# A nanobody against a Xanthomonas AlpA family protein

## The starting interface

The starting design was a 122-residue nanobody set against a helix of its target, an AlpA family phage regulatory protein from Xanthomonas.

Target sequence: MTNNDPRASRLINSEATACLVGVALNTLAALVREGDFPAPIRLGPRATFYDRDAVRAWLDYQRDARGTVRRSPGRRSAA

Starting nanobody: QVQLVESGGGSVQAGGSLRLSCAASGSTSGIYFMGWYRQAPGKQRELVAAILPFDLTKYADFVKGRFTISRDNAKNTVYLQMNSLKPEDTAVYYCKARQALGDDIDAKYEYWGQGTQVTVSS

Folding the sequences together gives this model.
């Protein structure tokens, strides 16, 4: 696997994935178990990776699913 | 540069079906996210469905199994099959794509189509 292959160079491990998503490892594991997260790429018993673009796309989805207008109203919570 | 063209909107009676298409053209390499959004008059645009890498599909809660997003990679086209349509589904439906050029994790290029009107009558 080399860094000059755009797809191959984008594999990240479970710790990096959890960090990118902003969750603990056990929370990441739960997301994977529920099928709500990009499927891991398993290269061996202790070699689990994720496609960084897939993780990025999942994060983009989560942001948009929360109500995509960022001027949506943190300020309107008082109303 | 990426252009998105939606089609397939129209008027149907409640309970009817429509199939939307979003054809992507131009420099489409690096598109990693495509999704459907809708905006009803006086409301904010909201996510309906998205298709992620490796054909992972996601749906807003209000879809409740009525819509199916799919992709034809050979045609760079994403579809939204909408069944059991309700009057509250009336909106302009927009296609969005996100494109990454390189390894930068910042927001990249975001493209929207012009929208296609869906009208569901009681």
């Amino acid at each position: 696997m080399t860094n000059n292959d755009p797809r191959a160079s984008r594999l990240i491990n479970s710790e990096a994935t959890a960090c990118l998503v902003g969750v603990a490892l056990n929370t990441l594991a739960a997301l994977v178990r529920e099928g709500d997260f990009p499927a891991p790429i398993r290269l061996g018993p202790r070699a689990t990776f994720y496609d960084r673009d897939a993780v990025r796309a999942w994060l983009d989805y989560q942001r948009d699913a929360r109500g995509t207008v960022r001027r949506s109203p943190g300020r309107r919570s008082a109303a | 540069q990426v252009q998105l063209v939606e089609s397939g909107g129209g008027s149907v009676q409640a309970g009817g079906s429509l199939r939307l298409s979003c054809a992507a053209s131009g420099s489409t390499s690096g598109i990693y996210f495509m999704g459907w959004y809708r905006q009803a008059p006086g409301k904010q645009r909201e996510l309906v469905a998205a298709i992620l890498p490796f054909d992972l599909t996601k749906y807003a809660d209000f879809v409740k199994g009525r819509f199916t997003i799919s992709r034809d990679n050979a045609k760079n086209t994403v579809y939204l099959q909408m069944n059991s349509l309700k009057p509250e589904d009336t909106a302009v439906y927009y296609c969005k794509a996100r494109q990454a050029l390189g390894d930068d994790i910042d927001a990249k290029y975001e493209y929207w189509g012009q929208g296609t009107q869906v009208t569901v009558s009681s």

Residues are numbered sequentially along each chain, without an antibody numbering scheme. All structures were predicted, and every binding outcome was computed from their interfaces, not measured.

The helix ran from the target's R52 to A65. The nanobody's CDR1 lay across its middle, around target A57 and D60, while CDR2 covered target A54, W58 and Y61 and reached the neighbouring loop at D36 and P38. CDR3 formed salt bridges to target R10, D60 and D64, and the framework touched the far end of the helix. Each candidate was made from the template, meaning the best design so far, and compared with it.

## CDR3 beside the helix

The first candidate carried R98F in CDR3. The arginine had formed a salt bridge with target D60 but also lay near the positive charge of target R63. Predicted affinity increased, and this became the template. F98 still packed against D60, and in a shifted pose the backbone of binder G102 and D103 hydrogen-bonded to target R56, although D103 lost its salt bridge to target R10. Relief of repulsion and the new fit probably outweighed the lost ion pairs.

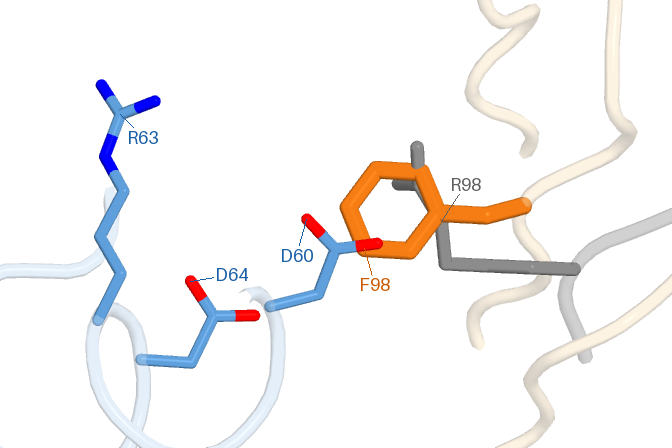
R98F beside target D60, R63 and D64, with the old side chain gray, the new one orange and target residues blue. The close-ups each come from a single predicted structure, whose polar contacts are dashed; a bond that most other predictions lack is treated as absent in the text.

## CDR2 between helix and loop

L52F+F54R+K58M altered CDR2. Binder L52 had rested on target A57 and W58, F54 on target D51 and A54, and K58 on target Y61 while pairing with D36. The candidate was predicted to bind far worse. No reliable pose emerged, so the loss could not be traced to a particular substitution.

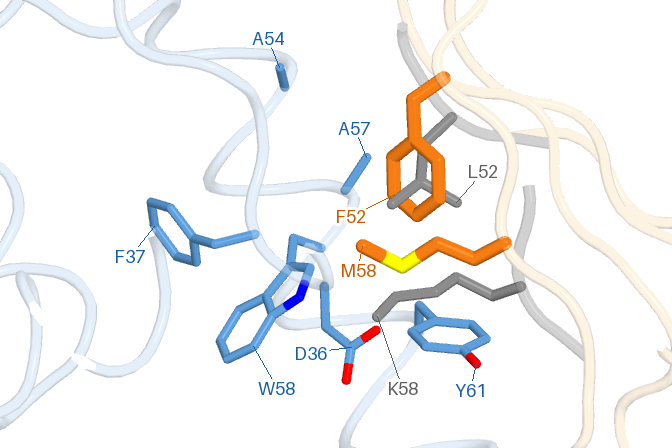
K58M and L52F near target D36, A57, W58 and Y61.

Next came F33Y+L56F+Y109S. Binder F33 had packed against target A57, D60 and Y61, L56 had touched target P38, and Y109 had only grazed target S77. The predicted effect was positive, and all three were carried forward. Y33 kept the same partners and S109 made no lasting contact, while F56 spread along the target loop from G35 to P38. The pose shifted, and binder K58 lost its hydrogen bond to target D36. The ring's broader coverage was a plausible source of the gain, though it was not tested alone.

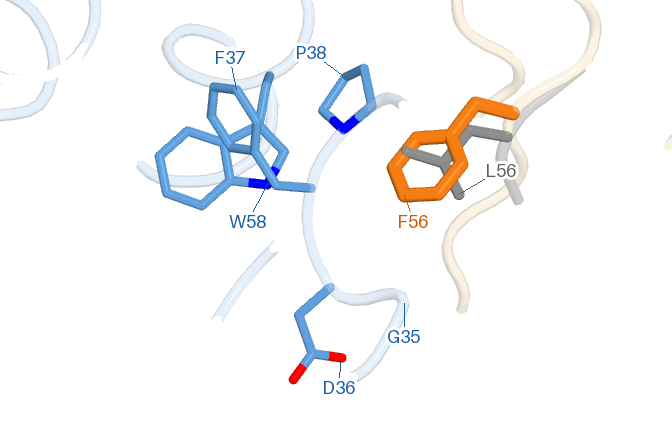
L56F beside target G35, D36, F37 and P38.

L52F was then tried by itself, replacing the leucine that sat on target A57 and W58. Predicted affinity decreased sharply. F52 touched target Y61 instead, and as the nanobody moved, its Y32 lost a hydrogen bond to target D60 and its P53 left target D53. With these neighbours, the larger ring apparently could not settle where leucine had been.

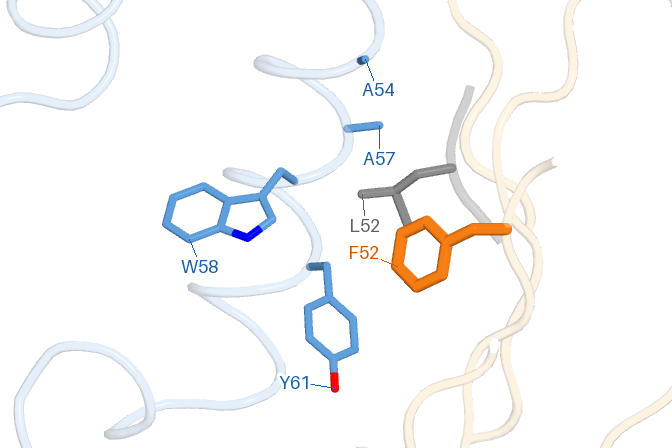
L52F with target A54, A57, W58 and Y61.

## CDR1 and the adjoining loops

Y33Q+L52V+I105W involved all three CDRs. Binder Y33 had covered target A57, D60 and Y61, L52 had met target A57 and W58, and I105 had leaned on target R56. This combination was expected to hurt badly. The model could not place it with confidence; smaller side chains at binder 33 and 52 may have left the helix poorly covered.

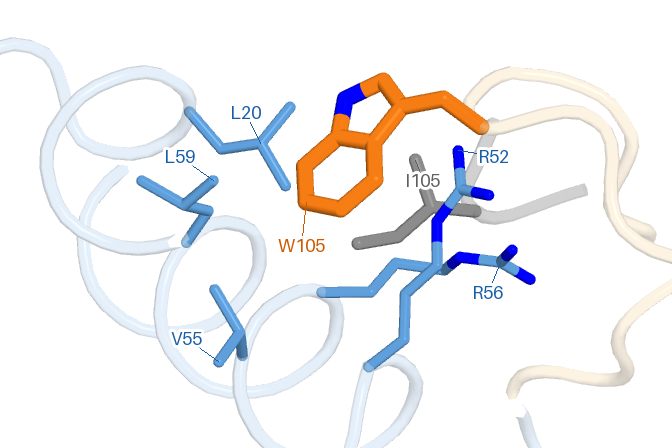
I105W near target L20, R52, V55, R56 and L59.

In Y32E+L52F+A100P, the outgoing tyrosine had packed on target D53, R56 and A57 and hydrogen-bonded to D60. The leucine had contacted target A57 and W58, and the alanine had brushed target R56. The changes were predicted to destabilize the complex strongly. In the shifted pose, E32 lay near the like charges of target D51 and D53, F52 again met only target Y61, and P100 touched target D53. Repulsion probably compounded the poor seating of F52.

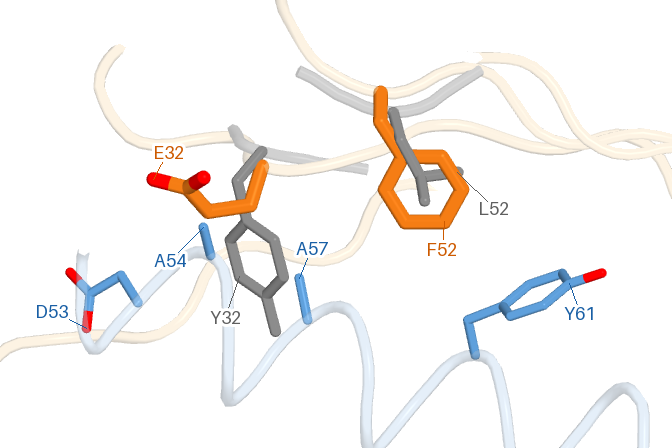
Y32E and L52F near target D53, A57 and Y61, with the old binder laid onto the new pose.

Y32F+L52W+I105M removed the hydroxyl from the binder tyrosine that bonded to target D60, enlarged the residue over target A57 and W58, and replaced the isoleucine against target R56. Predicted binding was much worse. There was no trustworthy pose to inspect, although a lost hydrogen bond and crowding by tryptophan were both possible causes.

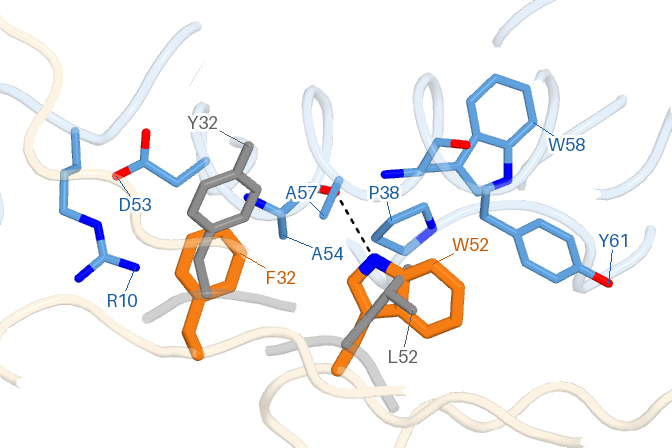
Y32F and L52W among target P38, D53, A57, W58 and Y61.

Another candidate combined P53V+K58I+A107D. Binder P53 had sat against target D53 and A54, K58 against target Y61, and A107 just within reach of target R56. The predicted effect was strongly negative. The nanobody's placement was uncertain, leaving no contacts to explain the result.

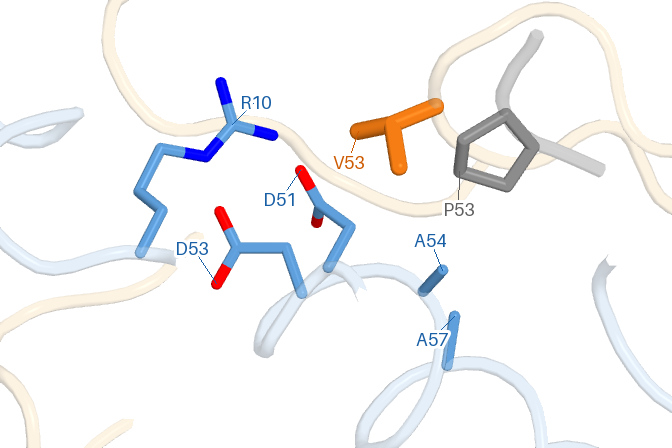
P53V near target D51, D53, A54 and A57.

## CDR3 along the target's arginines

L52A+G102V+D103G trimmed the binder's contact with target A57 and W58 and changed two CDR3 residues whose backbone bonded to target R56. D103 had also formed a salt bridge with target R52. Predicted affinity fell steeply, and no dependable pose was found. Glycine could not supply that salt bridge, and valine may have restricted the loop's shape.

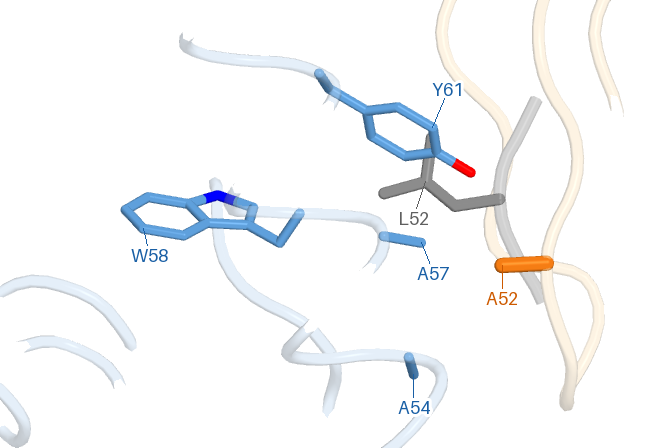
L52A beside target A54, A57, W58 and Y61.

With Y33G+D104G+K108Y, the binder exchanged its ring over target A57, D60 and Y61, a backbone partner of target R56, and a lysine that paired with target D60 near R63. These substitutions were expected to hurt greatly. The complex was not confidently modelled, perhaps because the glycines removed packing and loosened two loops at once.

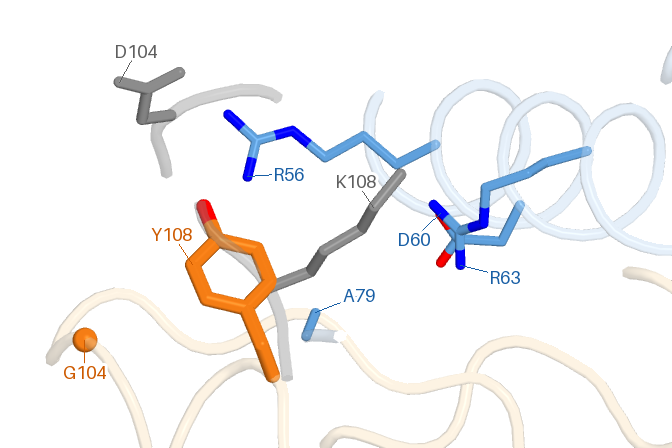
K108Y and D104G near target R56, D60 and R63.

## Side chains across the helix face

Y32L+Y33F+K58L replaced both CDR1 tyrosines, which together spanned target D53 to Y61, and the binder lysine resting on target Y61. The candidate was predicted to bind much worse and had no convincing pose. Phenylalanine had occupied binder position 33 in earlier templates, so the other substitutions were likelier causes, but none was isolated.

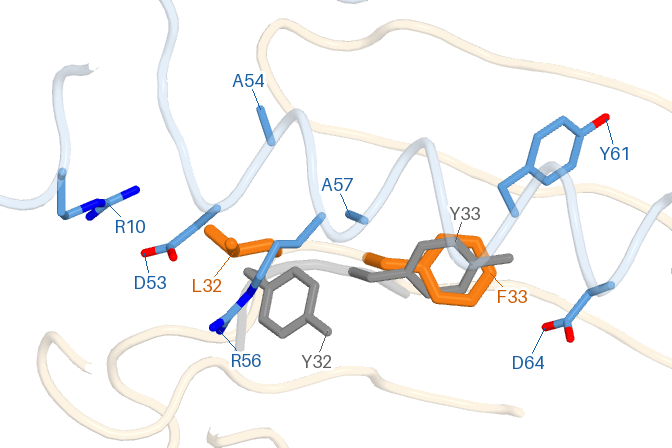
Y32L and Y33F facing target D53, R56, A57, Y61 and D64.

F98K+D104Y+I105F was confined to CDR3, where F98 had packed on target D60 and both D104 and I105 had engaged target R56. Predicted affinity decreased. K98 formed a salt bridge with D60 but sat near target R63, as arginine had. Y104 made no persistent contact, F105 moved to target R52, and binder G102 lost its bond to R56 as the pose shifted. Renewed repulsion and a weaker hold on R56 could both have contributed.

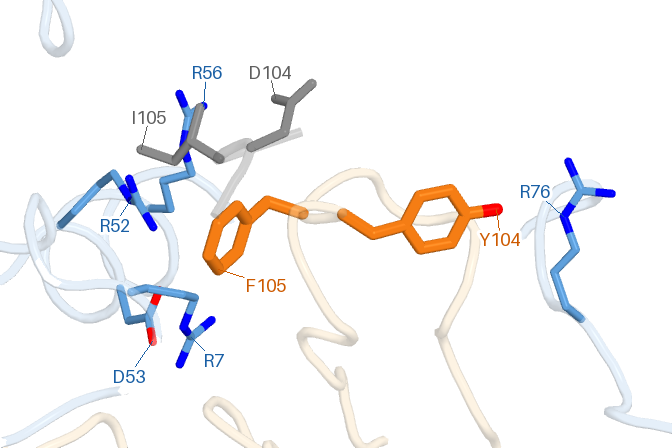
I105F and D104Y near target R52, D53 and R56, with the old binder laid onto the new pose.

K58F+I105W+K108W put large rings where the binder had touched target Y61, R56 and D60, respectively. The set was predicted to destabilize the complex severely. Without a credible pose, crowding and the loss of K108's salt bridge to target D60 remained only suggestions.

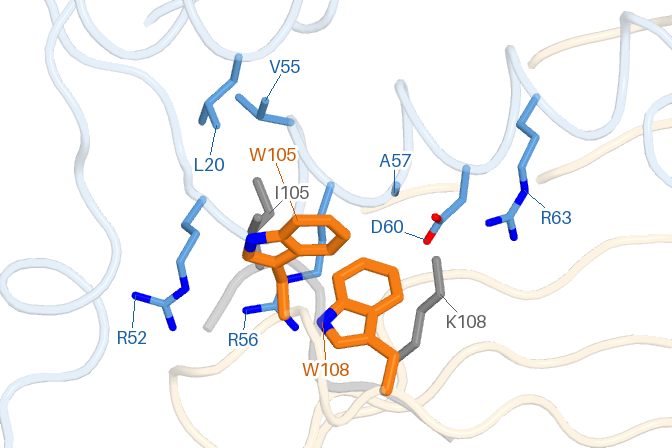
I105W and K108W near target R52, R56, D60 and R63, with the variant laid onto the earlier design's pose.

## Charges around the start of the helix

D103Y was a single substitution at the binder aspartate that paired with target R52 and bonded through its backbone to target R56. Its predicted effect was large and negative. No pose could be assigned confidently. Together with the earlier candidate containing G103, this suggested that the small acidic side chain helped anchor CDR3 against the arginines.

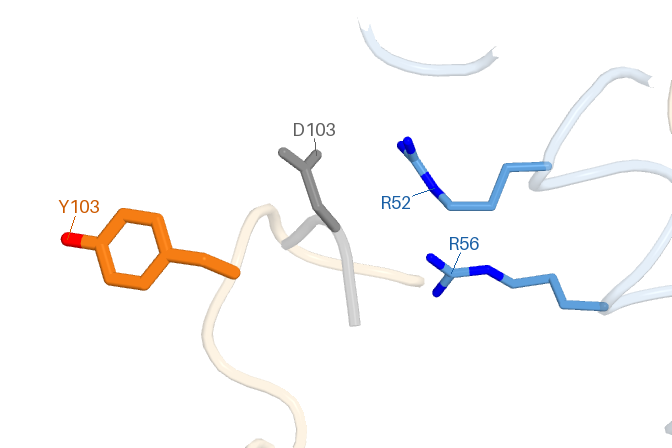
D103Y beside target R52 and R56, with the variant laid onto the earlier design's pose.

Y32D+D104L+A107S changed the binder tyrosine lying along target D53 to D60, a backbone partner of target R56, and an alanine at the edge of that arginine. Predicted affinity dropped substantially. Although the pose moved, L104 kept the backbone bond and S107 remained marginal. D32 touched only target D53, whose charge it shared, so lost packing and repulsion there seemed the likeliest explanation.

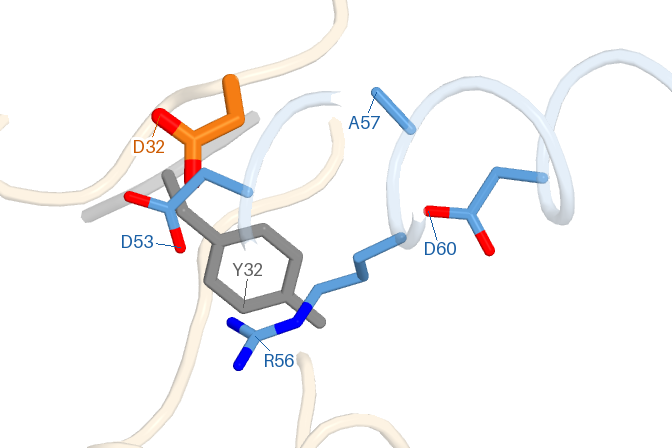
Y32D with target D53, R56, A57 and D60.

In P53I+I105Y+K108L, the original binder residues had packed on target D53 and A54, leaned on target R56, and paired with target D60, in that order. The nanobody was predicted to bind far worse. Its position was unresolved, so the cause was unclear, though leucine could not have kept the lysine's salt bridge.

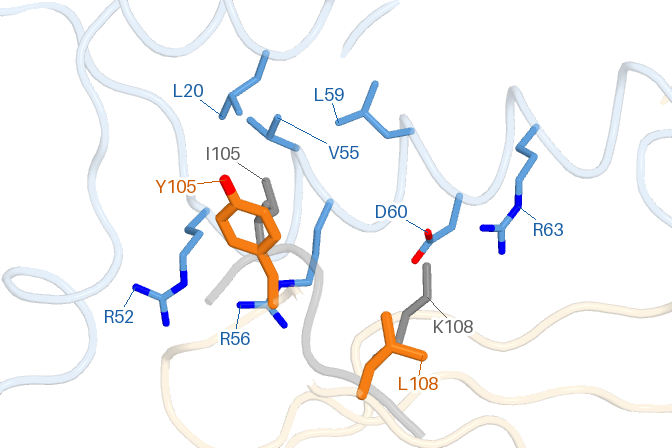
I105Y and K108L near target R52, R56, L59, D60 and R63.

## CDR1 and CDR2 over the helix

Y32R alone put a positive charge in place of the tyrosine that covered target D53, R56 and A57 and bonded to D60. The substitution was expected to hurt considerably. R32 formed a salt bridge with D60 but lost the ring's packing, and the shifted nanobody gave up the contacts between its Y37 and target D64. An ion pair was apparently a poor replacement for tyrosine's fit.

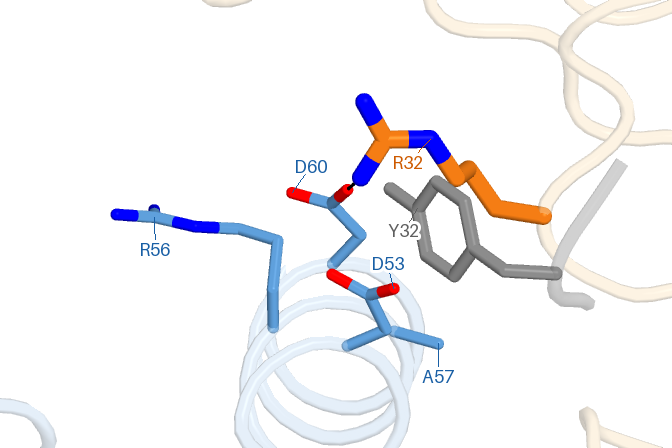
Y32R beside target D53, R56, A57 and D60.

L52F+P53V+K58M changed the CDR2 residues resting on target A57 and W58, on D53 and A54, and on Y61. Predicted affinity increased, making this the template. F52 now kept leucine's partners and added target P38 and Y61. V53 and M58 preserved their predecessors' contacts, and the backbone of binder A60 gained a hydrogen bond to target Y61.

Since L52F alone had been strongly unfavorable, its neighbours evidently mattered. Replacing proline may have let the loop adjust, and methionine may have accommodated the ring better than lysine. Each had also appeared in a poorer candidate, so the result supported the combination without singling out a member.

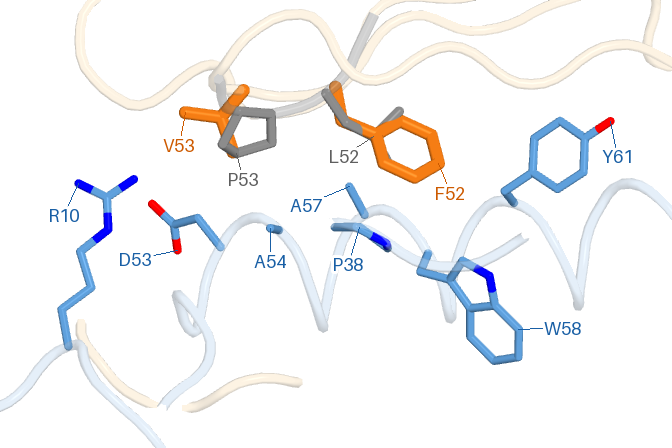
L52F and P53V among target P38, D53, A54, A57, W58 and Y61.

## What the target wants from a binder

The best design carried F33Y+L52F+P53V+L56F+K58M+R98F+Y109S. It had a confidently modelled interface and was predicted to bind far better than the start.

Final nanobody: QVQLVESGGGSVQAGGSLRLSCAASGSTSGIYYMGWYRQAPGKQRELVAAIFVFDFTMYADFVKGRFTISRDNAKNTVYLQMNSLKPEDTAVYYCKAFQALGDDIDAKSEYWGQGTQVTVSS

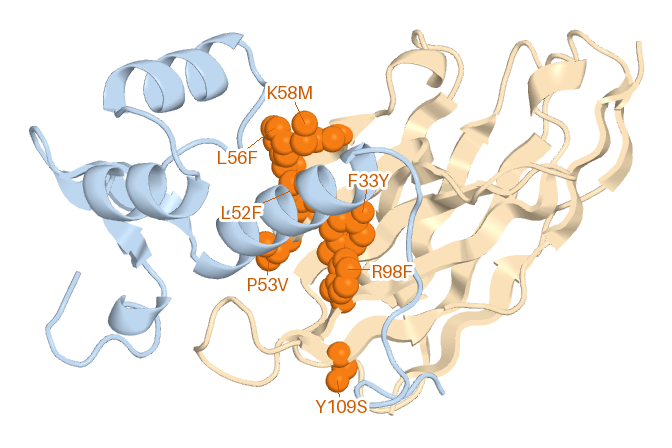
The whole final complex, with the target pale blue, the binder pale orange and side chains that differ from the start shown as orange spheres.

The predictions favored aromatic and hydrophobic cover over target A57, W58, Y61 and the loop from G35 to P38. That meant tyrosine at binder 32, a ring at 33, phenylalanine at 56, and phenylalanine at 52 when accompanied by V53 and M58. At binder 98, between opposite target charges, a neutral ring was preferred to arginine.

Polar contacts bordered this patch. The favored design paired binder D103 with target R52, K108 with D60, D106 with R63 and K96 with D64, while its CDR3 backbone held target R56. Of these, only D103 was tested alone.

The predictions argued against a charge of either sign at binder 32, loss of the acid at 103, and enlarging 52 without changing its neighbours. Candidates that shrank 33 or 52, or put rings at 105 or 108, also fared poorly, though always alongside other substitutions.